Client: The target is a DUF1330 domain-containing protein from Streptomyces.

Target sequence: MMRTSGLVPTPEQAAGLLAGEGSGEIVMVNLLKFSDRPEEYGRYEELVRERLADVGAELRWVGLVEHLVVGDPALDGWDAVALVAYPSKEAFTKMVTSGQYQEAAGYRDRGLAATVLLCCTGREGAR

Starting minibinder: RRRRLGSSSEDEFYERIRERRARRRAAEGITAEEEAEYYRRRRQSRGSWQAQLRYAILQALEQGLLTLEEVDRAGLLDFIRQ

Here is the predicted structure of the unmutated complex.
Amino acid sequence: MMRTSGLVPTPEQAAGLLAGEGSGEIVMVNLLKFSDRPEEYGRYEELVRERLADVGAELRWVGLVEHLVVGDPALDGWDAVALVAYPSKEAFTKMVTSGQYQEAAGYRDRGLAATVLLCCTGREGAR
Amino acid sequence: RRRRLGSSSEDEFYERIRERRARRRAAEGITAEEEAEYYRRRRQSRGSWQAQLRYAILQALEQGLLTLEEVDRAGLLDFIRQ
Repeated sequence: MMRTSGLVPTPEQAAGLLAGEGSGEIVMVNLLKFSDRPEEYGRYEELVRERLADVGAELRWVGLVEHLVVGDPALDGWDAVALVAYPSKEAFTKMVTSGQYQEAAGYRDRGLAATVLLCCTGREGAR
Repeated sequence: RRRRLGSSSEDEFYERIRERRARRRAAEGITAEEEAEYYRRRRQSRGSWQAQLRYAILQALEQGLLTLEEVDRAGLLDFIRQ
């Protein structure tokens, strides 16, 4: 029931992101499933563009999920994938805790049915 | 699939999303009205995104999953005190 608020981190997930030392570049991999108002997410994308630039982040790629080719059928149902690079975990947390992000977050929340956000680091020698 | 220039590419992207959502709804036997009611009720649950994040961090601290030093290192001490 309260898992429908899975648009924000749990305590364990917040700890996983924030614990330990800082980082170099990360890529946030977003899996997105849209609500009945996908255009609200479109508005979020417009508003967040400046917020990404403010912290040196870059939207690297966005794509529509066409098919689940391999995997548990229960994992089917994702609509889109977005890859966003941040110069560090701190850049990400600075963005999402800024006052200017709060309005954009409302649009994101109304546009999504569900999301997964994976904090990734690249292999040595990549970018 | 293939991108076009400008906002028309974004319009096409979201149009395809709406089409996919409509097919999913139909396959599950859910009317547009039933779906809208579900999301309307869900949106009435509250707490801004940042308030929920702050709560999650405070809970992680209380549960011993995160230390105050780690929060400080992340630059978030002022954020959690709001």

Consultant: All structures and outcomes here are computed predictions, with no experimental measurement behind them.

Client: What do Q50M and A56L do to the binder?

Consultant: They are predicted to destabilize the complex. Gln50 hydrogen-bonds to the target backbone at Val96 and Ser98. Methionine stays against target Thr97 and Gln102, but lacks the amide for those bonds. Leu56 extends its contact from target Pro11 to Val8 and Pro9, while binder Leu53 loses Pro9, possibly through crowding. Either substitution could be responsible.

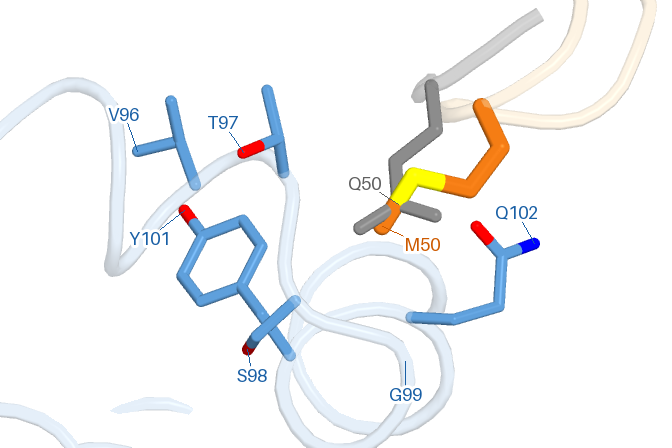
Q50M near target Val96, Thr97, Ser98 and Gln102, with the old side chain gray, the new one orange and target residues blue. Throughout, dashed lines are the polar contacts of just the one model drawn; some don't hold up in repeat predictions, and the text doesn't count them.

Client: What about R43K, W49V and F79Q?

Consultant: That mutant comes out far behind the starting design in the prediction. It cannot be placed reliably on the target, so only the old contacts offer clues. Arg43 bonds to target Ser35, Asp36 and Arg110; Trp49 lies among target Val8, Val96, Tyr101 and Ala105; Phe79 rests on target Thr97. Shrinking all three may remove too much support.

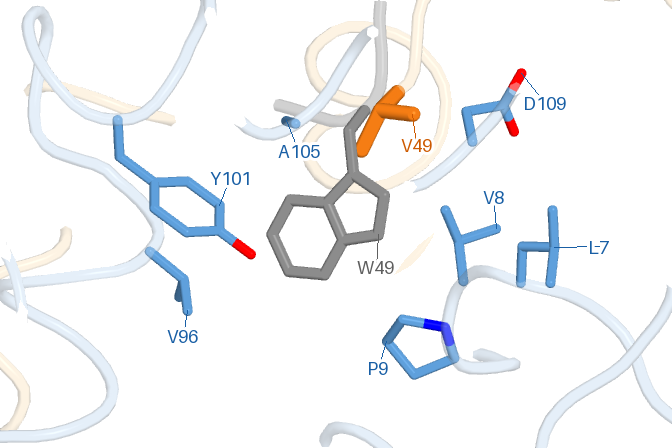
W49V among target Val8, Val96, Tyr101 and Ala105.

Client: And R18Q with F79A?

Consultant: The calculation disfavors them. Gln18, in the first helix, meets target Pro38 more fully than arginine does, but Ala79 hardly reaches target Thr97. Binder Gln50 also loses its bond to target Ser98. Removing the ring at 79 plausibly costs more than the glutamine adds.

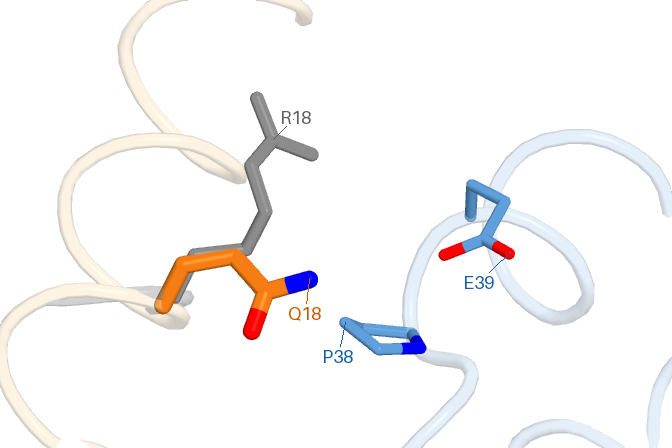
R18Q beside target Pro38 and Glu39.

Client: How do E10R and I80V fare?

Consultant: They bring a predicted gain, and this mutant becomes the incumbent. In the first helix, Glu10 pairs with target Arg49 but sits close to the like charge of target Glu46. Arginine instead forms salt bridges with target Glu45 and Glu46 and bonds to the Gly42 backbone. Neither residue at 80 keeps hold of the target, so the charge reversal is the likelier cause, though it is not tested alone.

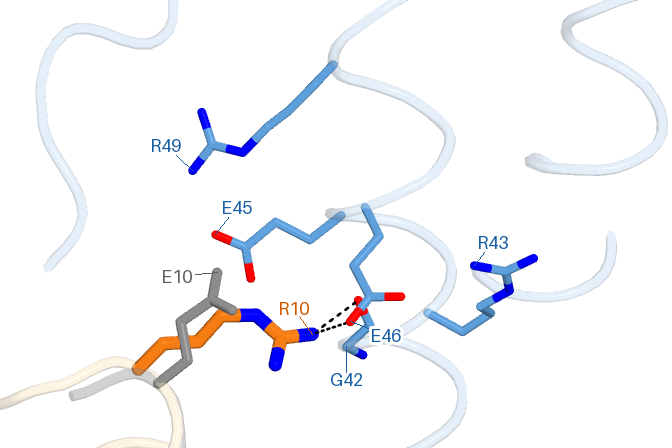
E10R near target Gly42, Glu45, Glu46 and Arg49.

Client: What happens with L53A and F79Y?

Consultant: The result is a poorer predicted binder than the incumbent. Leu53, in the third helix, leans on target Pro9, whereas alanine falls short. Neighboring Trp49 also loses its bond to the backbone of target Leu7. Since Tyr79 preserves the contact with target Thr97, I suspect the missing hydrophobic bulk at 53.

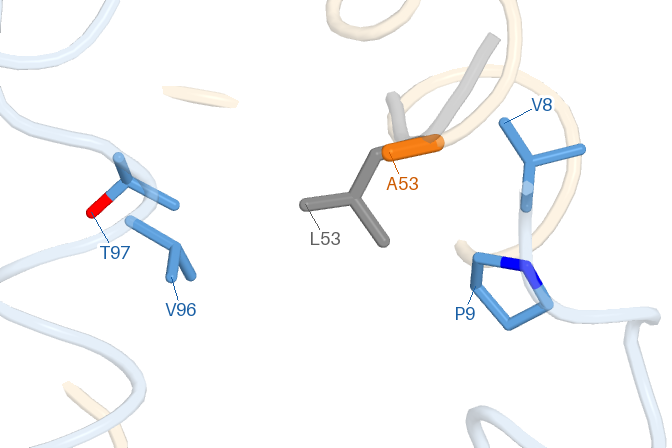
L53A near target Val8, Pro9, Val96 and Thr97.

Client: How about R16M and R21F, both in the first helix?

Consultant: They come out behind in the prediction. Met16 gives up the salt bridge to target Glu66 and only grazes target Leu64. Phe21 still lies against target Phe34 and Ser35, and adds Asp36, but its ring cannot donate the hydrogen bonds that arginine makes to the backbone there. Either polar loss could matter.

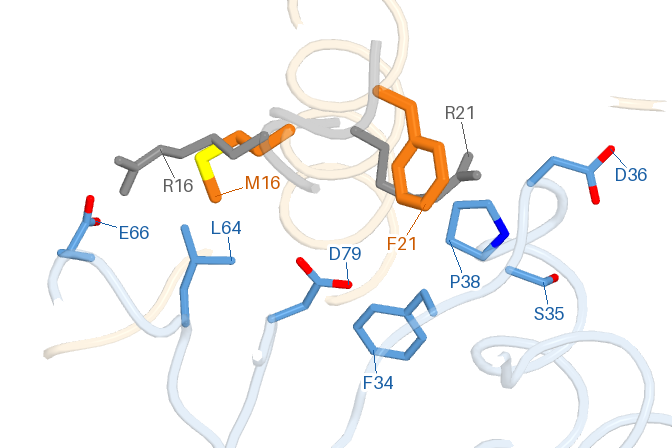
R21F and R16M with target Phe34, Ser35, Asp36, Leu64 and Glu66.

Client: What is the effect of L53K and F79L?

Consultant: A large predicted loss. Lys53 exchanges the contact with target Pro9 for a hydrogen bond to the backbone of target Val96, which binder Trp49 no longer touches. Leu79 lets go of target Thr97. A charge in these largely nonpolar surroundings may be costly, though the change at 79 could contribute too.

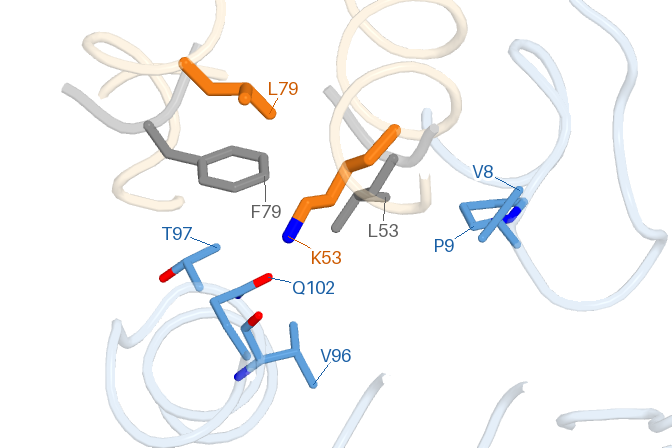
L53K and F79L near target Pro9, Val96 and Thr97.

Client: And W49Y alone?

Consultant: It is predicted to stabilize the complex, and joins the incumbent. Tyrosine keeps tryptophan's contacts with target Val8, Val96, Tyr101 and Ala105, but drops the bond to the backbone of target Leu7, which therefore seems dispensable. The smaller ring may sit more comfortably, although the contacts do not explain the gain.

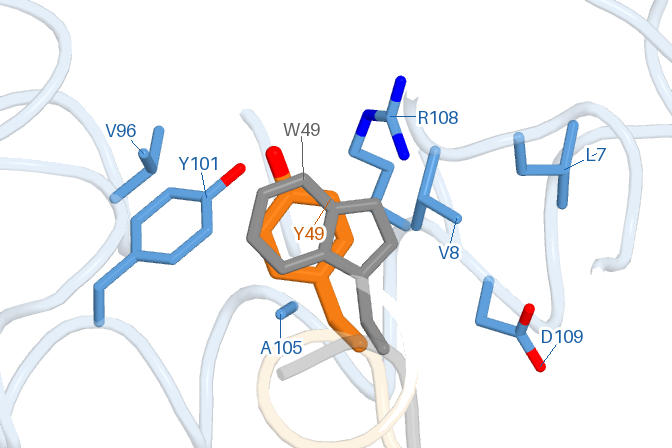
W49Y among target Leu7, Val8, Val96, Tyr101 and Ala105.

Client: What do Q50S, I57V and Q59W do in the third helix?

Consultant: Together they are disfavored by the calculation. Ser50 stays with target Gln102 but loses Thr97 and the bonds to Val96 and Ser98, bonds that methionine also fails to make. Val57 has less contact with target Leu18 than isoleucine has, and Trp59 simply replaces glutamine against target Pro11. This again hints that position 50 needs glutamine's reach and amide.

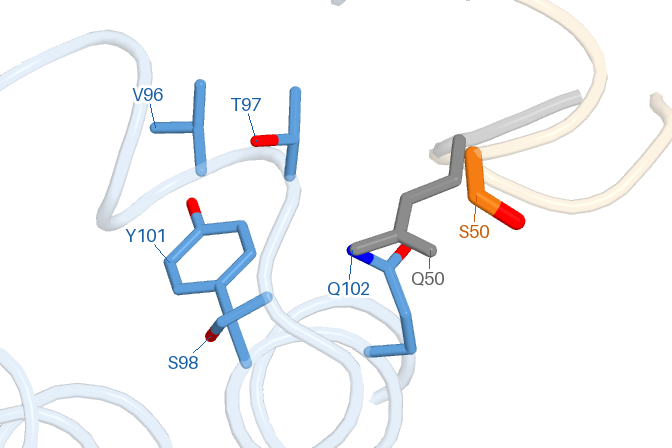
Q50S beside target Val96, Thr97, Ser98 and Gln102.

Client: Suppose R21F is paired with R16H.

Consultant: That is also a predicted loss. His16 skims target Leu64 and makes no salt bridge with target Glu66. Phe21 touches target Phe34, Ser35 and now Asp79, again without hydrogen bonds. With both arginines replaced, their roles remain entangled.

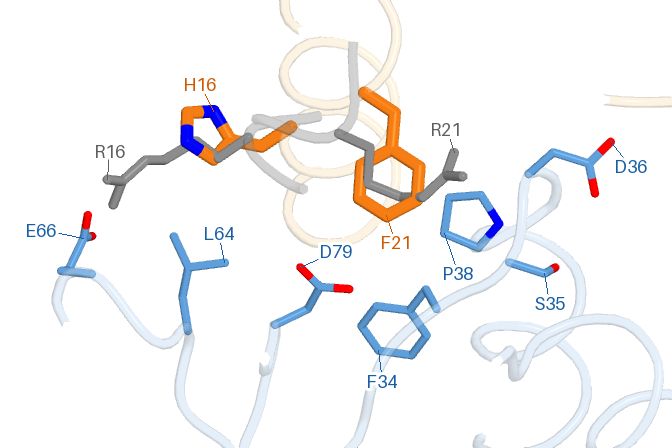
R21F and R16H with target Phe34, Ser35, Leu64, Glu66 and Asp79.

Client: What about A51E, Y55W and F79K?

Consultant: This mutant trails the incumbent in the prediction. Position 51 stays off the target, while Trp55 gains contacts with target Met2 and Pro11. Lys79 leaves target Thr97 and merely brushes Gln102, and binder Gln50 loses its hold on target Val96 and Thr97. Disruption around that threonine may outweigh the tryptophan's new contacts.

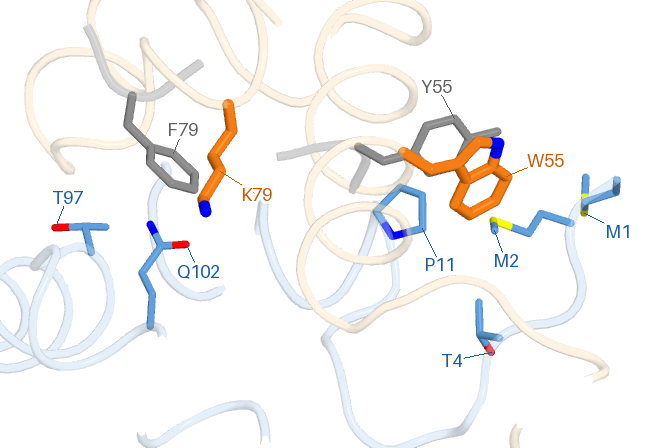
Y55W and F79K near target Met2, Pro11, Thr97 and Gln102.

Client: And R16N, R73K and L76I?

Consultant: The prediction is essentially unchanged, so the incumbent stays. Asn16 forfeits the salt bridge to target Glu66. Lys73 trades a bond to the backbone of target Gly20 for a salt bridge with target Glu21, and Ile76 matches leucine against target Leu18, Thr93 and Thr97. Unless the new bridge compensates, Arg16 looks replaceable, which points toward Phe21 in the earlier paired losses.

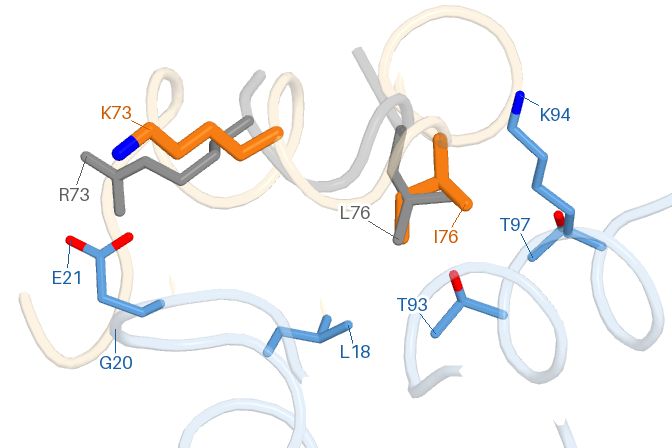
L76I and R73K near target Leu18, Gly20, Glu21, Thr93 and Thr97.

Client: How do Q52Y, I57T and L76F compare?

Consultant: They are predicted to destabilize the complex strongly. Tyr52 keeps target Val8 but loses the hydrogen bonds to target Ser5, and Thr57 makes only faint contact with target Ala14 and Leu18. Phe76 has the same partners as leucine, yet binder Tyr49 loses target Val96 and Gln50 loses target Thr97. The added bulk may unsettle this region, but no single cause is isolated.

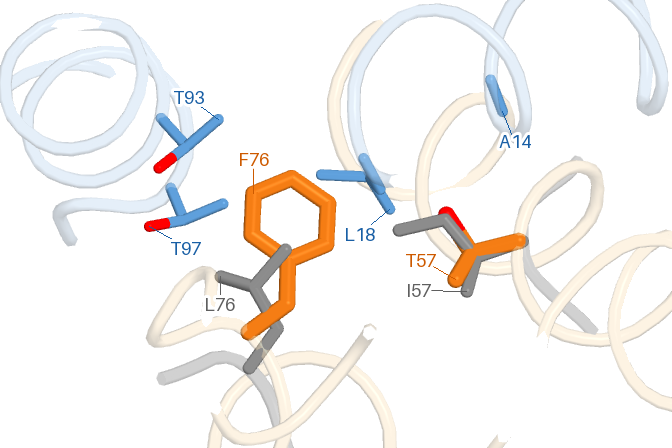
L76F and I57T near target Ala14, Leu18, Thr93 and Thr97.

Client: What does S48A do?

Consultant: It makes no appreciable predicted difference and is not kept. Ser48, in the loop before the third helix, only just reaches target Gln102, and alanine has no lasting contact. The hydroxyl appears to contribute little.

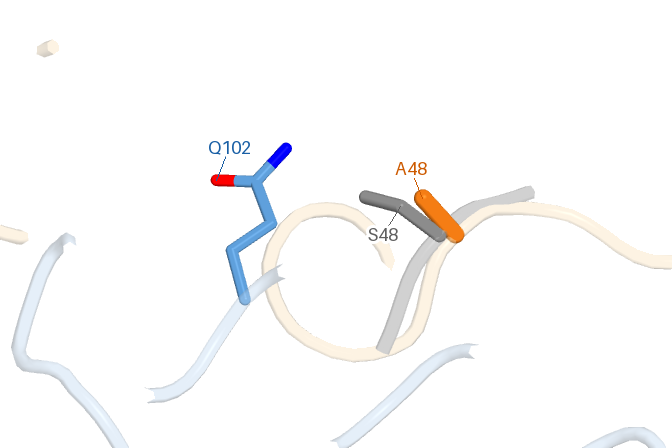
S48A near target Gln102.

Client: And Q52M with I57L?

Consultant: They come out level in the prediction, leaving the incumbent in place. Met52 lies against target Ser5 and Val8 without glutamine's hydrogen bonds, and Leu57 touches target Ala14 and Leu18 only lightly. Similar contact losses accompany Tyr52 and Thr57, so those losses alone probably do not explain that mutant's steep fall.

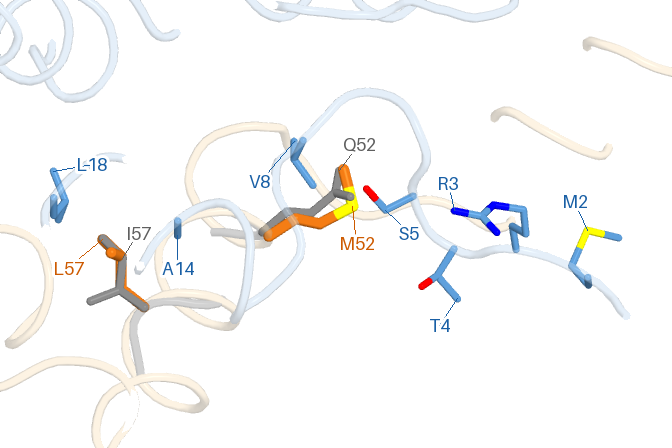
Q52M and I57L near target Ser5, Val8, Ala14 and Leu18.

Client: What happens with R21Y and A60H?

Consultant: The calculation heavily disfavors them and finds no dependable binding arrangement. Tyrosine removes the arginine that bonds to the backbone of target Phe34 and Ser35. Ala60 sits directly against target Pro11, where histidine may not fit. Both explanations rest on the old contacts alone.

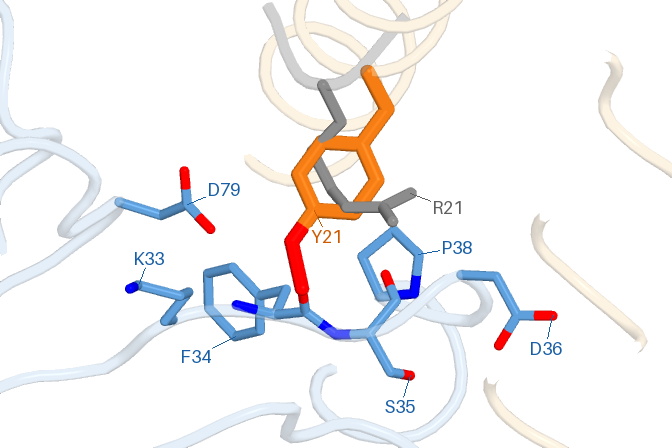
R21Y near target Phe34, Ser35, Asp36 and Asp79.

Client: What about G47P, E70H and A74F?

Consultant: This mutant comes out ahead in the prediction and becomes the incumbent. In the fourth helix, Ala74 scarcely reaches the target, whereas phenylalanine settles against target Leu18, Lys89, Glu90 and Thr93. His70 keeps target Ala19 but drops the bond to target Gly20. Pro47, like glycine, stays clear of the target, though it may stiffen its loop. The ring's added surface is an attractive explanation, but credit belongs to the trio.

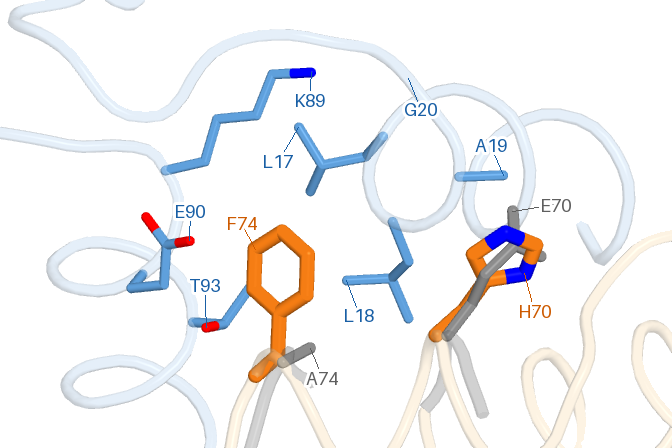
A74F and E70H near target Leu18, Ala19, Lys89, Glu90 and Thr93.

Client: And Y39R with F74I?

Consultant: They give a much poorer predicted binder. Ile74 retains all of phenylalanine's partners. In the second helix, Arg39 forms a salt bridge with target Asp36 but loses tyrosine's snug contact with target Ser35, Asp36 and Ala113. Binder Arg43 loses its bonds to target Ser35 and Asp36, and Arg42 its bond to target Ala113. The new arginine may compete with Arg43, though a cost at 74 remains possible.

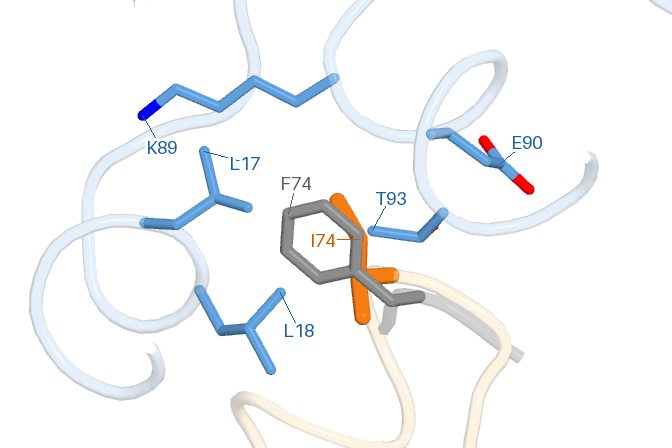
F74I among target Leu18, Lys89, Glu90 and Thr93.

Client: Which design is best overall?

Consultant: The one carrying E10R, G47P, W49Y, E70H, A74F and I80V. It is a far better predicted binder than the start, with a confidently modelled interface.

Final sequence: RRRRLGSSSRDEFYERIRERRARRRAAEGITAEEEAEYYRRRRQSRPSYQAQLRYAILQALEQGLLTLEHVDRFGLLDFVRQ

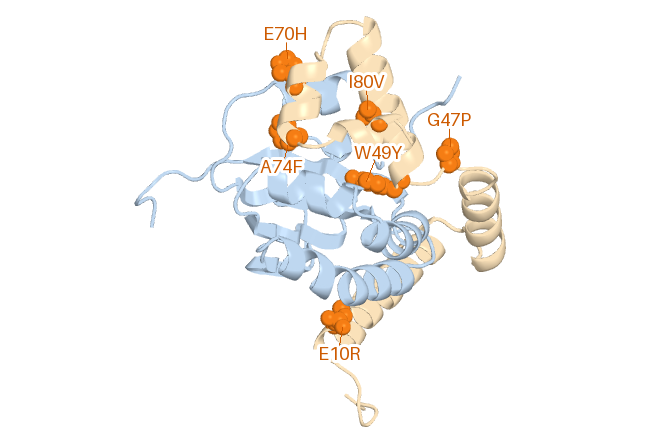
The final complex, with the target pale blue, the binder pale orange and side chains that differ from the start as orange spheres.

Client: What does this target want from a binder?

Consultant: The predictions favor arginine over glutamate at binder position 10, beside target Glu45 and Glu46. Its salt bridges vary between models, so relief of repulsion may be what counts. Binder Phe13, Tyr14 and Ile17, never varied, cover the surface around target Phe34, Pro38 and Leu64. Around target Ser35 and Asp36, the favored designs keep Arg21 and Arg43 as hydrogen-bond donors, alongside the ring of Tyr39.

In the binder's third helix, the predictions favor tyrosine at 49, the clearest single-substitution gain, along with glutamine at 50, hydrophobic leucine at 53 and small alanines at 56 and 60. Beyond it, they favor phenylalanine at 74 and leucine or isoleucine at 76, against target Leu18, and phenylalanine at 79, against target Thr97. Binder positions 16, 48, 52, 57 and 73 tolerate some change.

They disfavor mutants with a ring at 21, arginine at 39, valine at 49, alanine or lysine at 53, added bulk at 56, 60 or 76, or a replacement for Gln50 or Phe79. These warnings come from combined substitutions, so each is tentative for its own position.